User: SlyD, an FKBP-type peptidyl-prolyl cis-trans isomerase from Segatella, has a single tryptophan, on a helix where a nanobody is modelled to bind.

The target is MNEKKNKFFAISYTLYDTTNGKQELVEKTTEDKNFNFITGMGIALEAFEKQVLDLNTGDKFEFTLSPTEAYGERDENYVLELEKEIFSRDGKFDDENVKVDAVLPLRSGDGKIFYGRVLNITDEKVKIDMNHPLAGKQLSFKGEVVETHEATVEEMAKWASMMSGEGGCSGCGGNCDGNCGDGGCNCGDGSCDCGK

The starting nanobody is QVQLQESGGGLVQAGGSLRLSCAASGTLSRLNIMGWYRQAPGKERELVAGIANNGIIDYADSVKGRFTISRDNAKNTVYLQMNSLKPEDTAVYYCAVDDYNYLSSGYTLQYWGQGTQVTVSS

In silico complex, binder last:
Amino acid sequence: MNEKKNKFFAISYTLYDTTNGKQELVEKTTEDKNFNFITGMGIALEAFEKQVLDLNTGDKFEFTLSPTEAYGERDENYVLELEKEIFSRDGKFDDENVKVDAVLPLRSGDGKIFYGRVLNITDEKVKIDMNHPLAGKQLSFKGEVVETHEATVEEMAKWASMMSGEGGCSGCGGNCDGNCGDGGCNCGDGSCDCGK
Amino acid sequence: QVQLQESGGGLVQAGGSLRLSCAASGTLSRLNIMGWYRQAPGKERELVAGIANNGIIDYADSVKGRFTISRDNAKNTVYLQMNSLKPEDTAVYYCAVDDYNYLSSGYTLQYWGQGTQVTVSS
Repeated sequence: MNEKKNKFFAISYTLYDTTNGKQELVEKTTEDKNFNFITGMGIALEAFEKQVLDLNTGDKFEFTLSPTEAYGERDENYVLELEKEIFSRDGKFDDENVKVDAVLPLRSGDGKIFYGRVLNITDEKVKIDMNHPLAGKQLSFKGEVVETHEATVEEMAKWASMMSGEGGCSGCGGNCDGNCGDGGCNCGDGSCDCGK
Repeated sequence: QVQLQESGGGLVQAGGSLRLSCAASGTLSRLNIMGWYRQAPGKERELVAGIANNGIIDYADSVKGRFTISRDNAKNTVYLQMNSLKPEDTAVYYCAVDDYNYLSSGYTLQYWGQGTQVTVSS
């Protein structure tokens, strides 16, 4: 029986897209916001976790992930062409906010919100990329482990609740049997206890 | 590490107006959406309105034309102006932030406020 150890990490980093041989800044942590995660919970990329797993507080790192190690290749099936009317208000296209590279919230037919990036705008259509924003990219990370420790059961439970896409059941006094089975919670009668 | 504080709820007669506000403490990622959800007793929580940090807005059909969402990026604060209120708008209103970090494995980290009660009497 293999023992799994979940470790908390607080990471300060700068992330570059290096796909085209140049360093293009993607994201950088600030002094007051680290990237925090617990290993083994699907929060961070597995390849990223592997790179930092043996590091200690204060250790620095620099490494590069291929697209396969990171967010995979782009899938053309996640590229949509939508009518311009969808992005129009009072018959007028929102050309101030709907621009190439803009990230747009899009509502599906079932009411869920998804995020897409504008690839191209023609006279009639807006081409939207629903792939992960970093799919197909080679990624270079440079940073520091600000803190690491063995995660407690309480810490893991808190993180699991924040990762749910179904929202919290806070304030509910009952159990949400069956509706909490996939790490989320639905409250059918306004009472719910999602195993907090 | 984002914490949300709502204010502005209360009791109002039908046809009246309320303005909700929600301040986020901490630093949001470059890709984020601030918004409002509501939950009436015995019903599922539903989106009311969302506004991305680049200004893109989405409203639920039930509130279009009556509610206006806005945000102040410098203060990390989102507002919901609710006009022409109906008894059907009675619910607990929750501020929420969807904060998208590129290092996550496709998850958005979702932060929720405590909720503020809005009650519309007929």

How do they meet?

Reply: The nanobody's L109 rests on that tryptophan, W159, while its L103, also in CDR3, sits among the target's Y13, F35, F48 and F141. CDR1 and CDR2 cover the strand around target P105. Numbering is sequential along each chain, with no antibody scheme. Every structure and outcome here is computed by prediction, not measured.

User: With the starting design as the reference, does G55E+S104R leave binding intact?

Reply: No, it is predicted to impair binding. Binder G55 grazes target N97, and binder S104 makes a backbone hydrogen bond with target Y71. Long, charged replacements may crowd these spots, but the variant has no reliable pose to check.

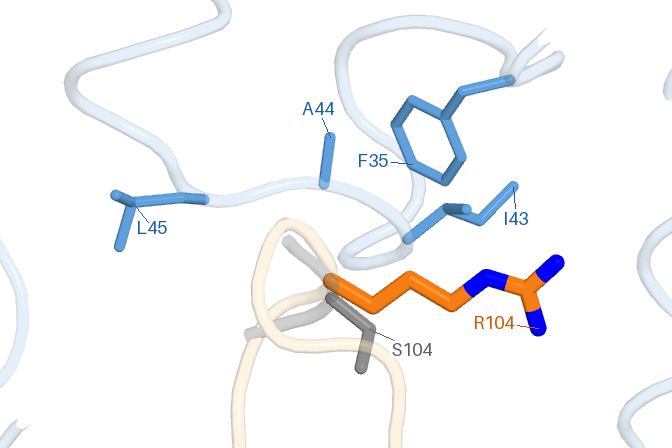
S104R near target F35, I43, A44 and L45, with the old side chain gray, the new one orange and target residues blue. Here and below, any dashes link polar atoms that lie close in one sampled model; a bond that most other predictions lack is treated as absent in the text.

User: Any binding benefit from L28Q+G55T?

Reply: None, it's a predicted liability. L28 in CDR1 only brushes target K33, as G55 does target N97. Such light contacts don't explain the loss, and the variant's placement is uncertain.

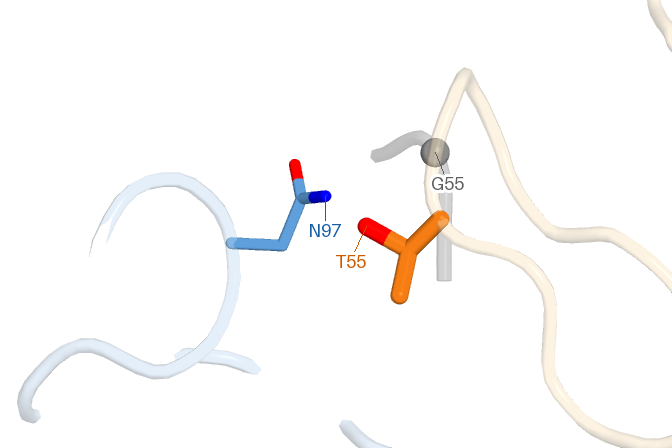
G55T beside target N97, with the variant laid onto the reference pose.

User: Would I33M+N101I bind any differently from the reference?

Reply: Yes, more weakly in the prediction, with no dependable pose. I33 in CDR1 lies against target P105 and Y115. N101 in CDR3 touches target F35 and hydrogen-bonds to target Y13, which an isoleucine side chain cannot do. Either mutation could be responsible.

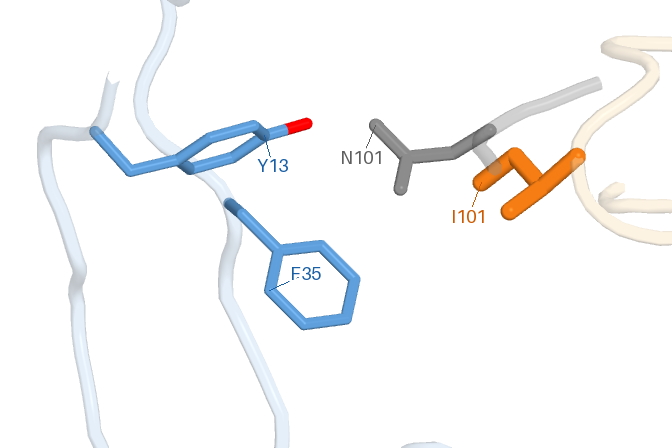
N101I near target Y13 and F35, with the variant laid onto the reference pose.

User: Verdict on R30L+Y102F?

Reply: Detrimental, as modelled. Binder R30 skims target V26. Binder Y102 nestles against target V26, E27, P133 and L134, with a backbone hydrogen bond to Y71. Phenylalanine keeps the ring and drops the hydroxyl, but without a trustworthy pose the cause stays open.

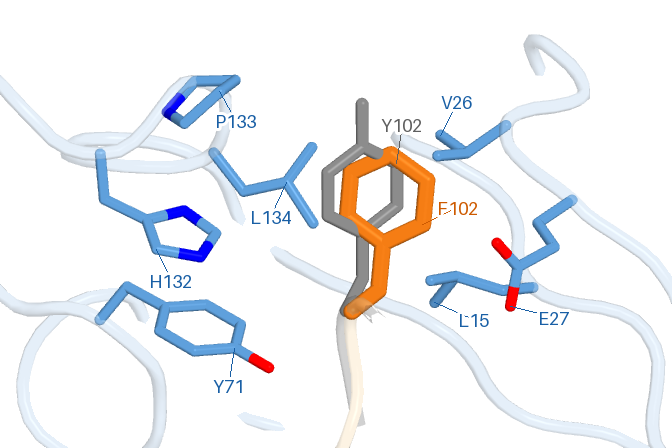
Y102F among target V26, E27, Y71, P133 and L134.

User: Does D58E+G106L bring stronger binding than the reference?

Reply: No, predicted binding weakens. D58 in CDR2 forms a salt bridge with target R107, and G106 in CDR3 just reaches target H132. Glutamate's extra length might misalign the bridge, or leucine might crowd the loop, though the new contacts are unresolved.

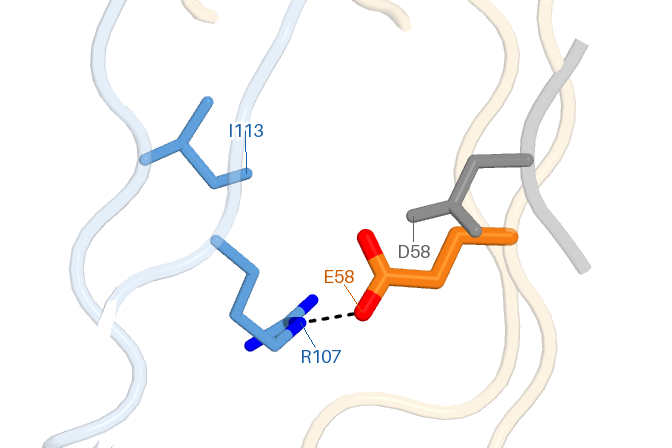
D58E beside target R107 and I113.

User: Rate N54F+G55D as positive, negative or null for affinity.

Reply: Negative, most likely, going by the prediction. Both CDR2 residues lightly touch target N97, and N54 also grazes target V103. This variant can't be placed reliably either. Every replacement of G55 so far accompanies a loss, so the loop may need glycine's flexibility, although none comes alone.

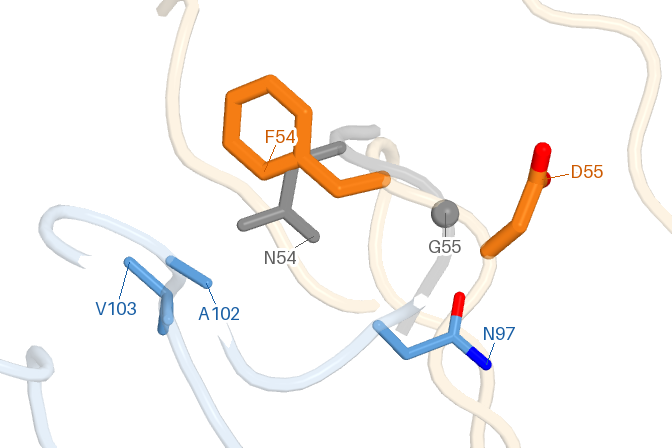
N54F+G55D near target N97, A102 and V103.

User: Does binding survive A52I+D58M intact?

Reply: No, computed binding suffers, and the pose is uncertain. Binder A52 fits against target P105, where isoleucine may be too bulky. Methionine also lacks the charge that pairs D58 with target R107.

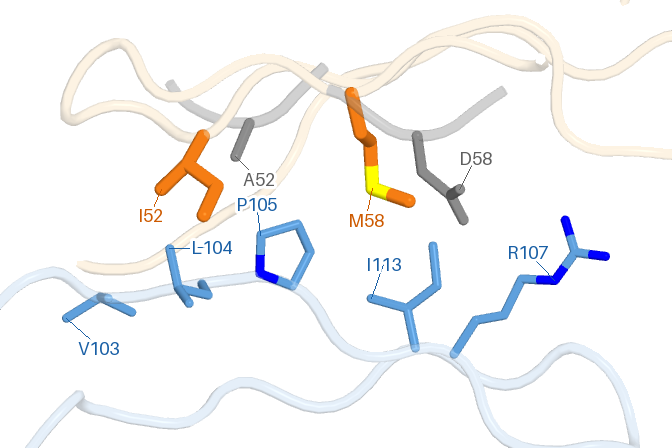
A52I+D58M by target V103, L104, P105, R107 and I113.

User: Is there any benefit from D99S+N101A?

Reply: None, the pair is a modelled liability. It removes the CDR3 side chains that form a salt bridge with target K33 and a hydrogen bond with target Y13. Losing these anchors plausibly hurts, and no convincing pose emerges.

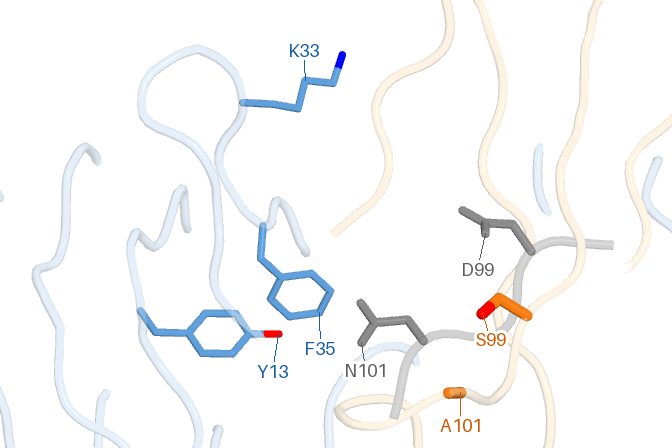
D99S+N101A near target Y13, K33 and F35.

User: Would I33V+Y102L change how well the nanobody binds?

Reply: Yes, it is predicted to bind far more strongly, and becomes the reference. Binder V33 keeps target P105 and trades Y115 for I113. Binder L102 keeps target E27, P133 and L134, releases V26, and moves its backbone hydrogen bond from Y71 to H132.

The pose shifts, bringing binder L31 onto target Y115, while some contacts go, including binder Y100's hydrogen bond to H132. Smaller hydrophobic side chains may let the loops settle better, but neither mutation can take sole credit.

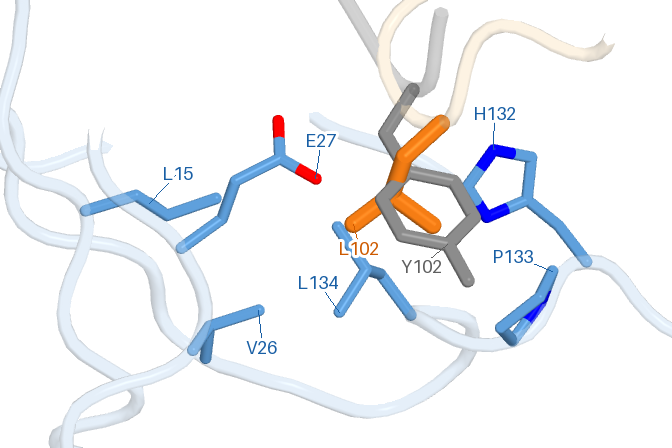
Y102L among target V26, E27, H132, P133 and L134.

User: What's the verdict on D99P?

Reply: Strongly detrimental in the prediction, leaving no credible pose. Proline cannot keep D99's salt bridge with target K33, and it restricts the backbone. Lost charge, altered CDR3 shape or both could explain it.

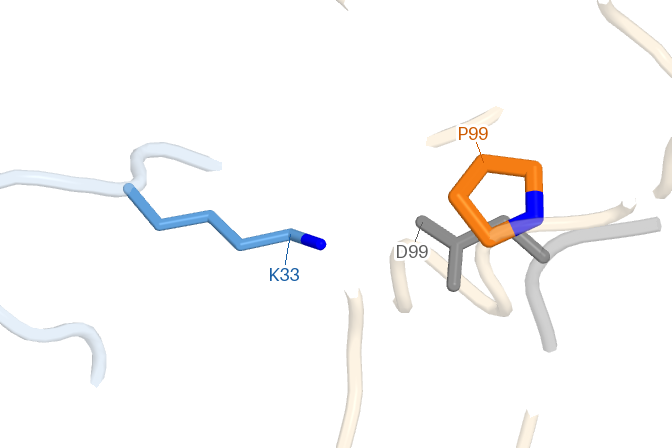
D99P beside target K33, with the variant laid onto the reference pose.

User: Does V33A+S105Y make binding stronger than the reference's?

Reply: No, modelled binding weakens. Binder A33 gives up target P105 and I113 and only skims Y115, suggesting alanine is too small. Binder Y105 leans on target L45 but loses serine's backbone-to-backbone hydrogen bond with target I43.

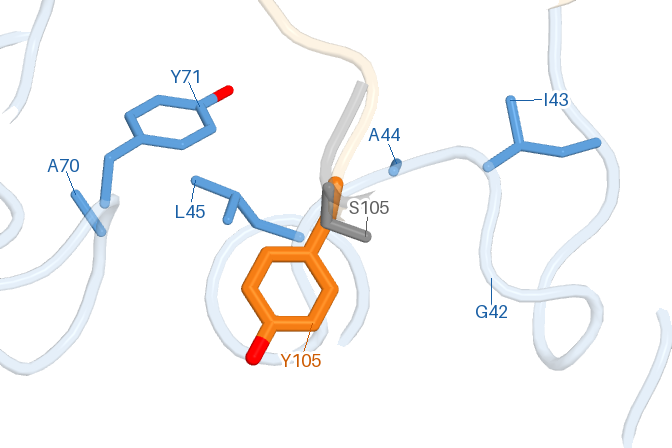
S105Y near target I43, A44, L45 and Y71.

User: Is Y107N positive, negative or null for affinity?

Reply: Most likely positive, as computed, so it joins the reference. The CDR3 tyrosine hardly reaches target M163, whereas asparagine hydrogen-bonds to the backbone of target Y115. A compact polar group seems more useful here than a mostly idle ring.

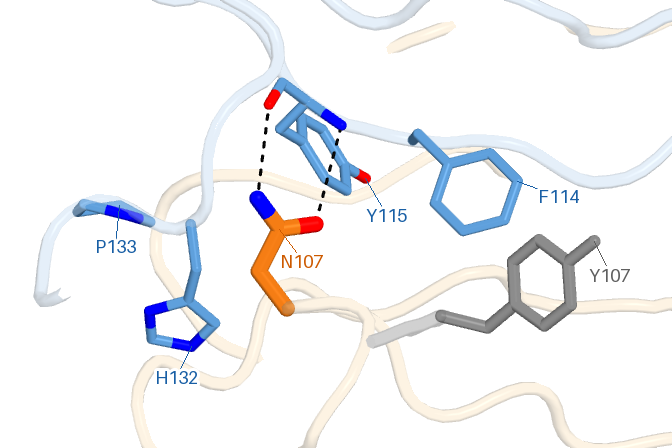
Y107N near target F114, Y115, H132 and P133, with the old binder laid onto the new pose.

User: Does Y100A+T108Y leave binding intact?

Reply: No, predicted binding is severely impaired. In the reference, both CDR3 residues press against target Y115, and T108 hydrogen-bonds to the backbone of target I113. Alanine could leave a gap and tyrosine could clash, but the new arrangement is unresolved.

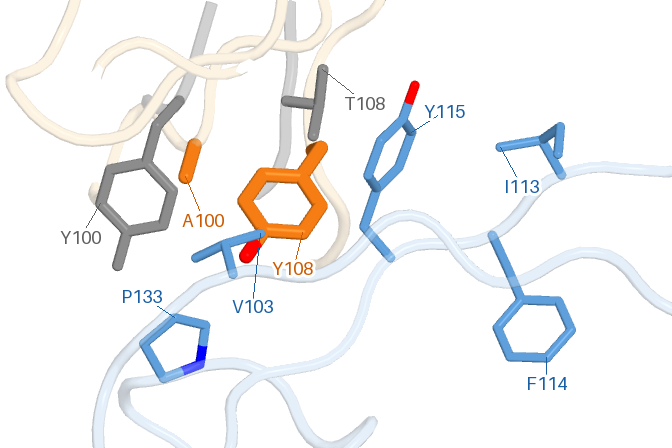
Y100A+T108Y around target I113, F114, Y115 and P133.

User: Any gain from I57V+Y100N?

Reply: None, it's a large predicted liability. Binder position 57 grazes target R89 either way, and binder N100 still meets target Y115. The pose shifts, however: binder L102 switches its backbone hydrogen bond from target H132 to Y71, and binder L103 loses its own to Y71. The ring of Y100 may help position CDR3.

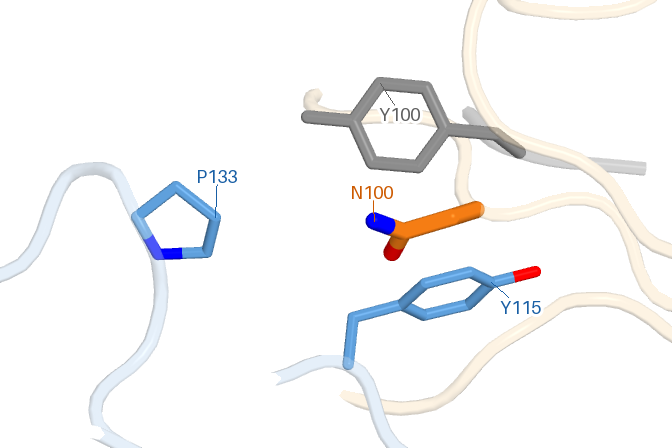
Y100N beside target Y115 and P133.

User: Would N32H+Y100K bind differently from the reference?

Reply: Yes, far more weakly, as modelled. Binder position 32 still only brushes target Y115, and K100 lies against it as tyrosine does. Despite new CDR1 and CDR2 contacts, binder L102 loses target H132 and P133. Again, merely touching Y115 seems insufficient, though the Y100 mutation isn't isolated.

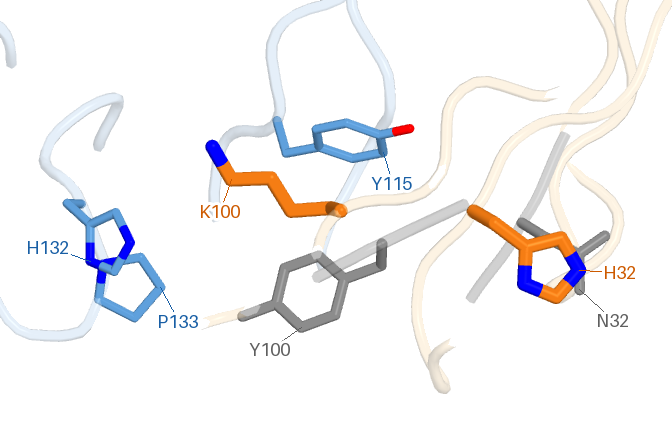
N32H+Y100K near target Y115, H132 and P133.

User: And the verdict on S105P+Y111F?

Reply: Beneficial by prediction, and both mutations carry forward. Binder S105, by now only skimming target I43, Y71 and H132, becomes a proline seated on A44. Binder Y111 grazes target M162, while F111 settles against M163. Better nonpolar packing at either position may outweigh binder N101's lost contact with target F35.

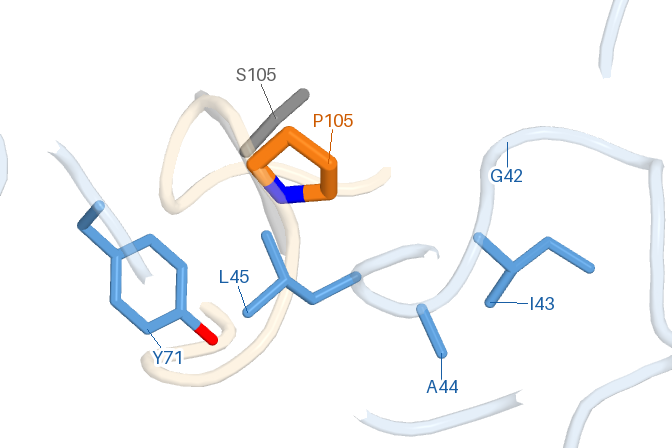
S105P by target G42, I43, A44, L45 and Y71.

User: Does L102E+L103V produce stronger binding than the reference?

Reply: No, computed binding weakens sharply. Binder E102 keeps target P133 and gains a salt bridge with R117, but loses E27, L134 and H132. Binder V103 leaves target Y13, F35 and F141 for V26, E27 and L134. The pose shifts, with binder P105 taking over Y13 and F35, so the two leucines probably hold the loop in register.

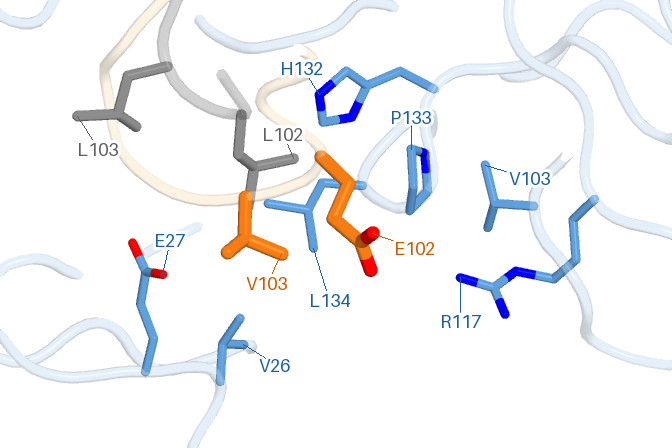
L102E+L103V near target V26, E27, R117, P133 and L134, with the old binder laid onto the new pose.

User: Which design comes out best overall?

Reply: The one carrying I33V+Y102L+S105P+Y107N+Y111F, predicted to bind far better than the start, with a confidently modelled interface.

Its sequence is QVQLQESGGGLVQAGGSLRLSCAASGTLSRLNVMGWYRQAPGKERELVAGIANNGIIDYADSVKGRFTISRDNAKNTVYLQMNSLKPEDTAVYYCAVDDYNLLSPGNTLQFWGQGTQVTVSS

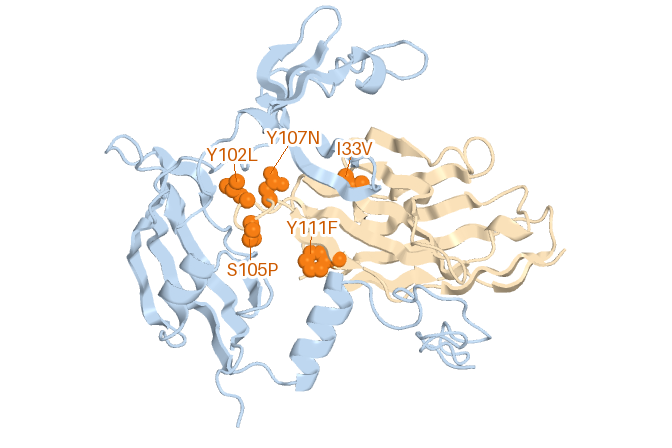
The whole final complex, with the target pale blue, the binder pale orange and side chains that differ from the start as orange spheres.

User: What does this target want from a binder?

Reply: The predictions favor a hydrophobic CDR3 tip, with leucine at 103 among the target's aromatic Y13, F35 and F141, and leucine at 102 against target P133 and L134. Binder Y100 and T108 flank target Y115, while valine at 33 fits target P105 and I113. Aspartates at binder 58 and 99 suit target R107 and K33, although only the first salt bridge appears in the final model.

They also favor proline at binder 105 on target A44, phenylalanine at 111 on target M163, and asparagine at 107, which ends up against target P133. That asparagine is the only gain isolated by a single mutation.

They disfavor proline at binder 99. More tentatively, because the mutations come in pairs, they argue against replacing the binder's G55, D58 or N101, removing the ring at 100, shrinking 33 to alanine, or putting a charge at 102 and a shorter side chain at 103.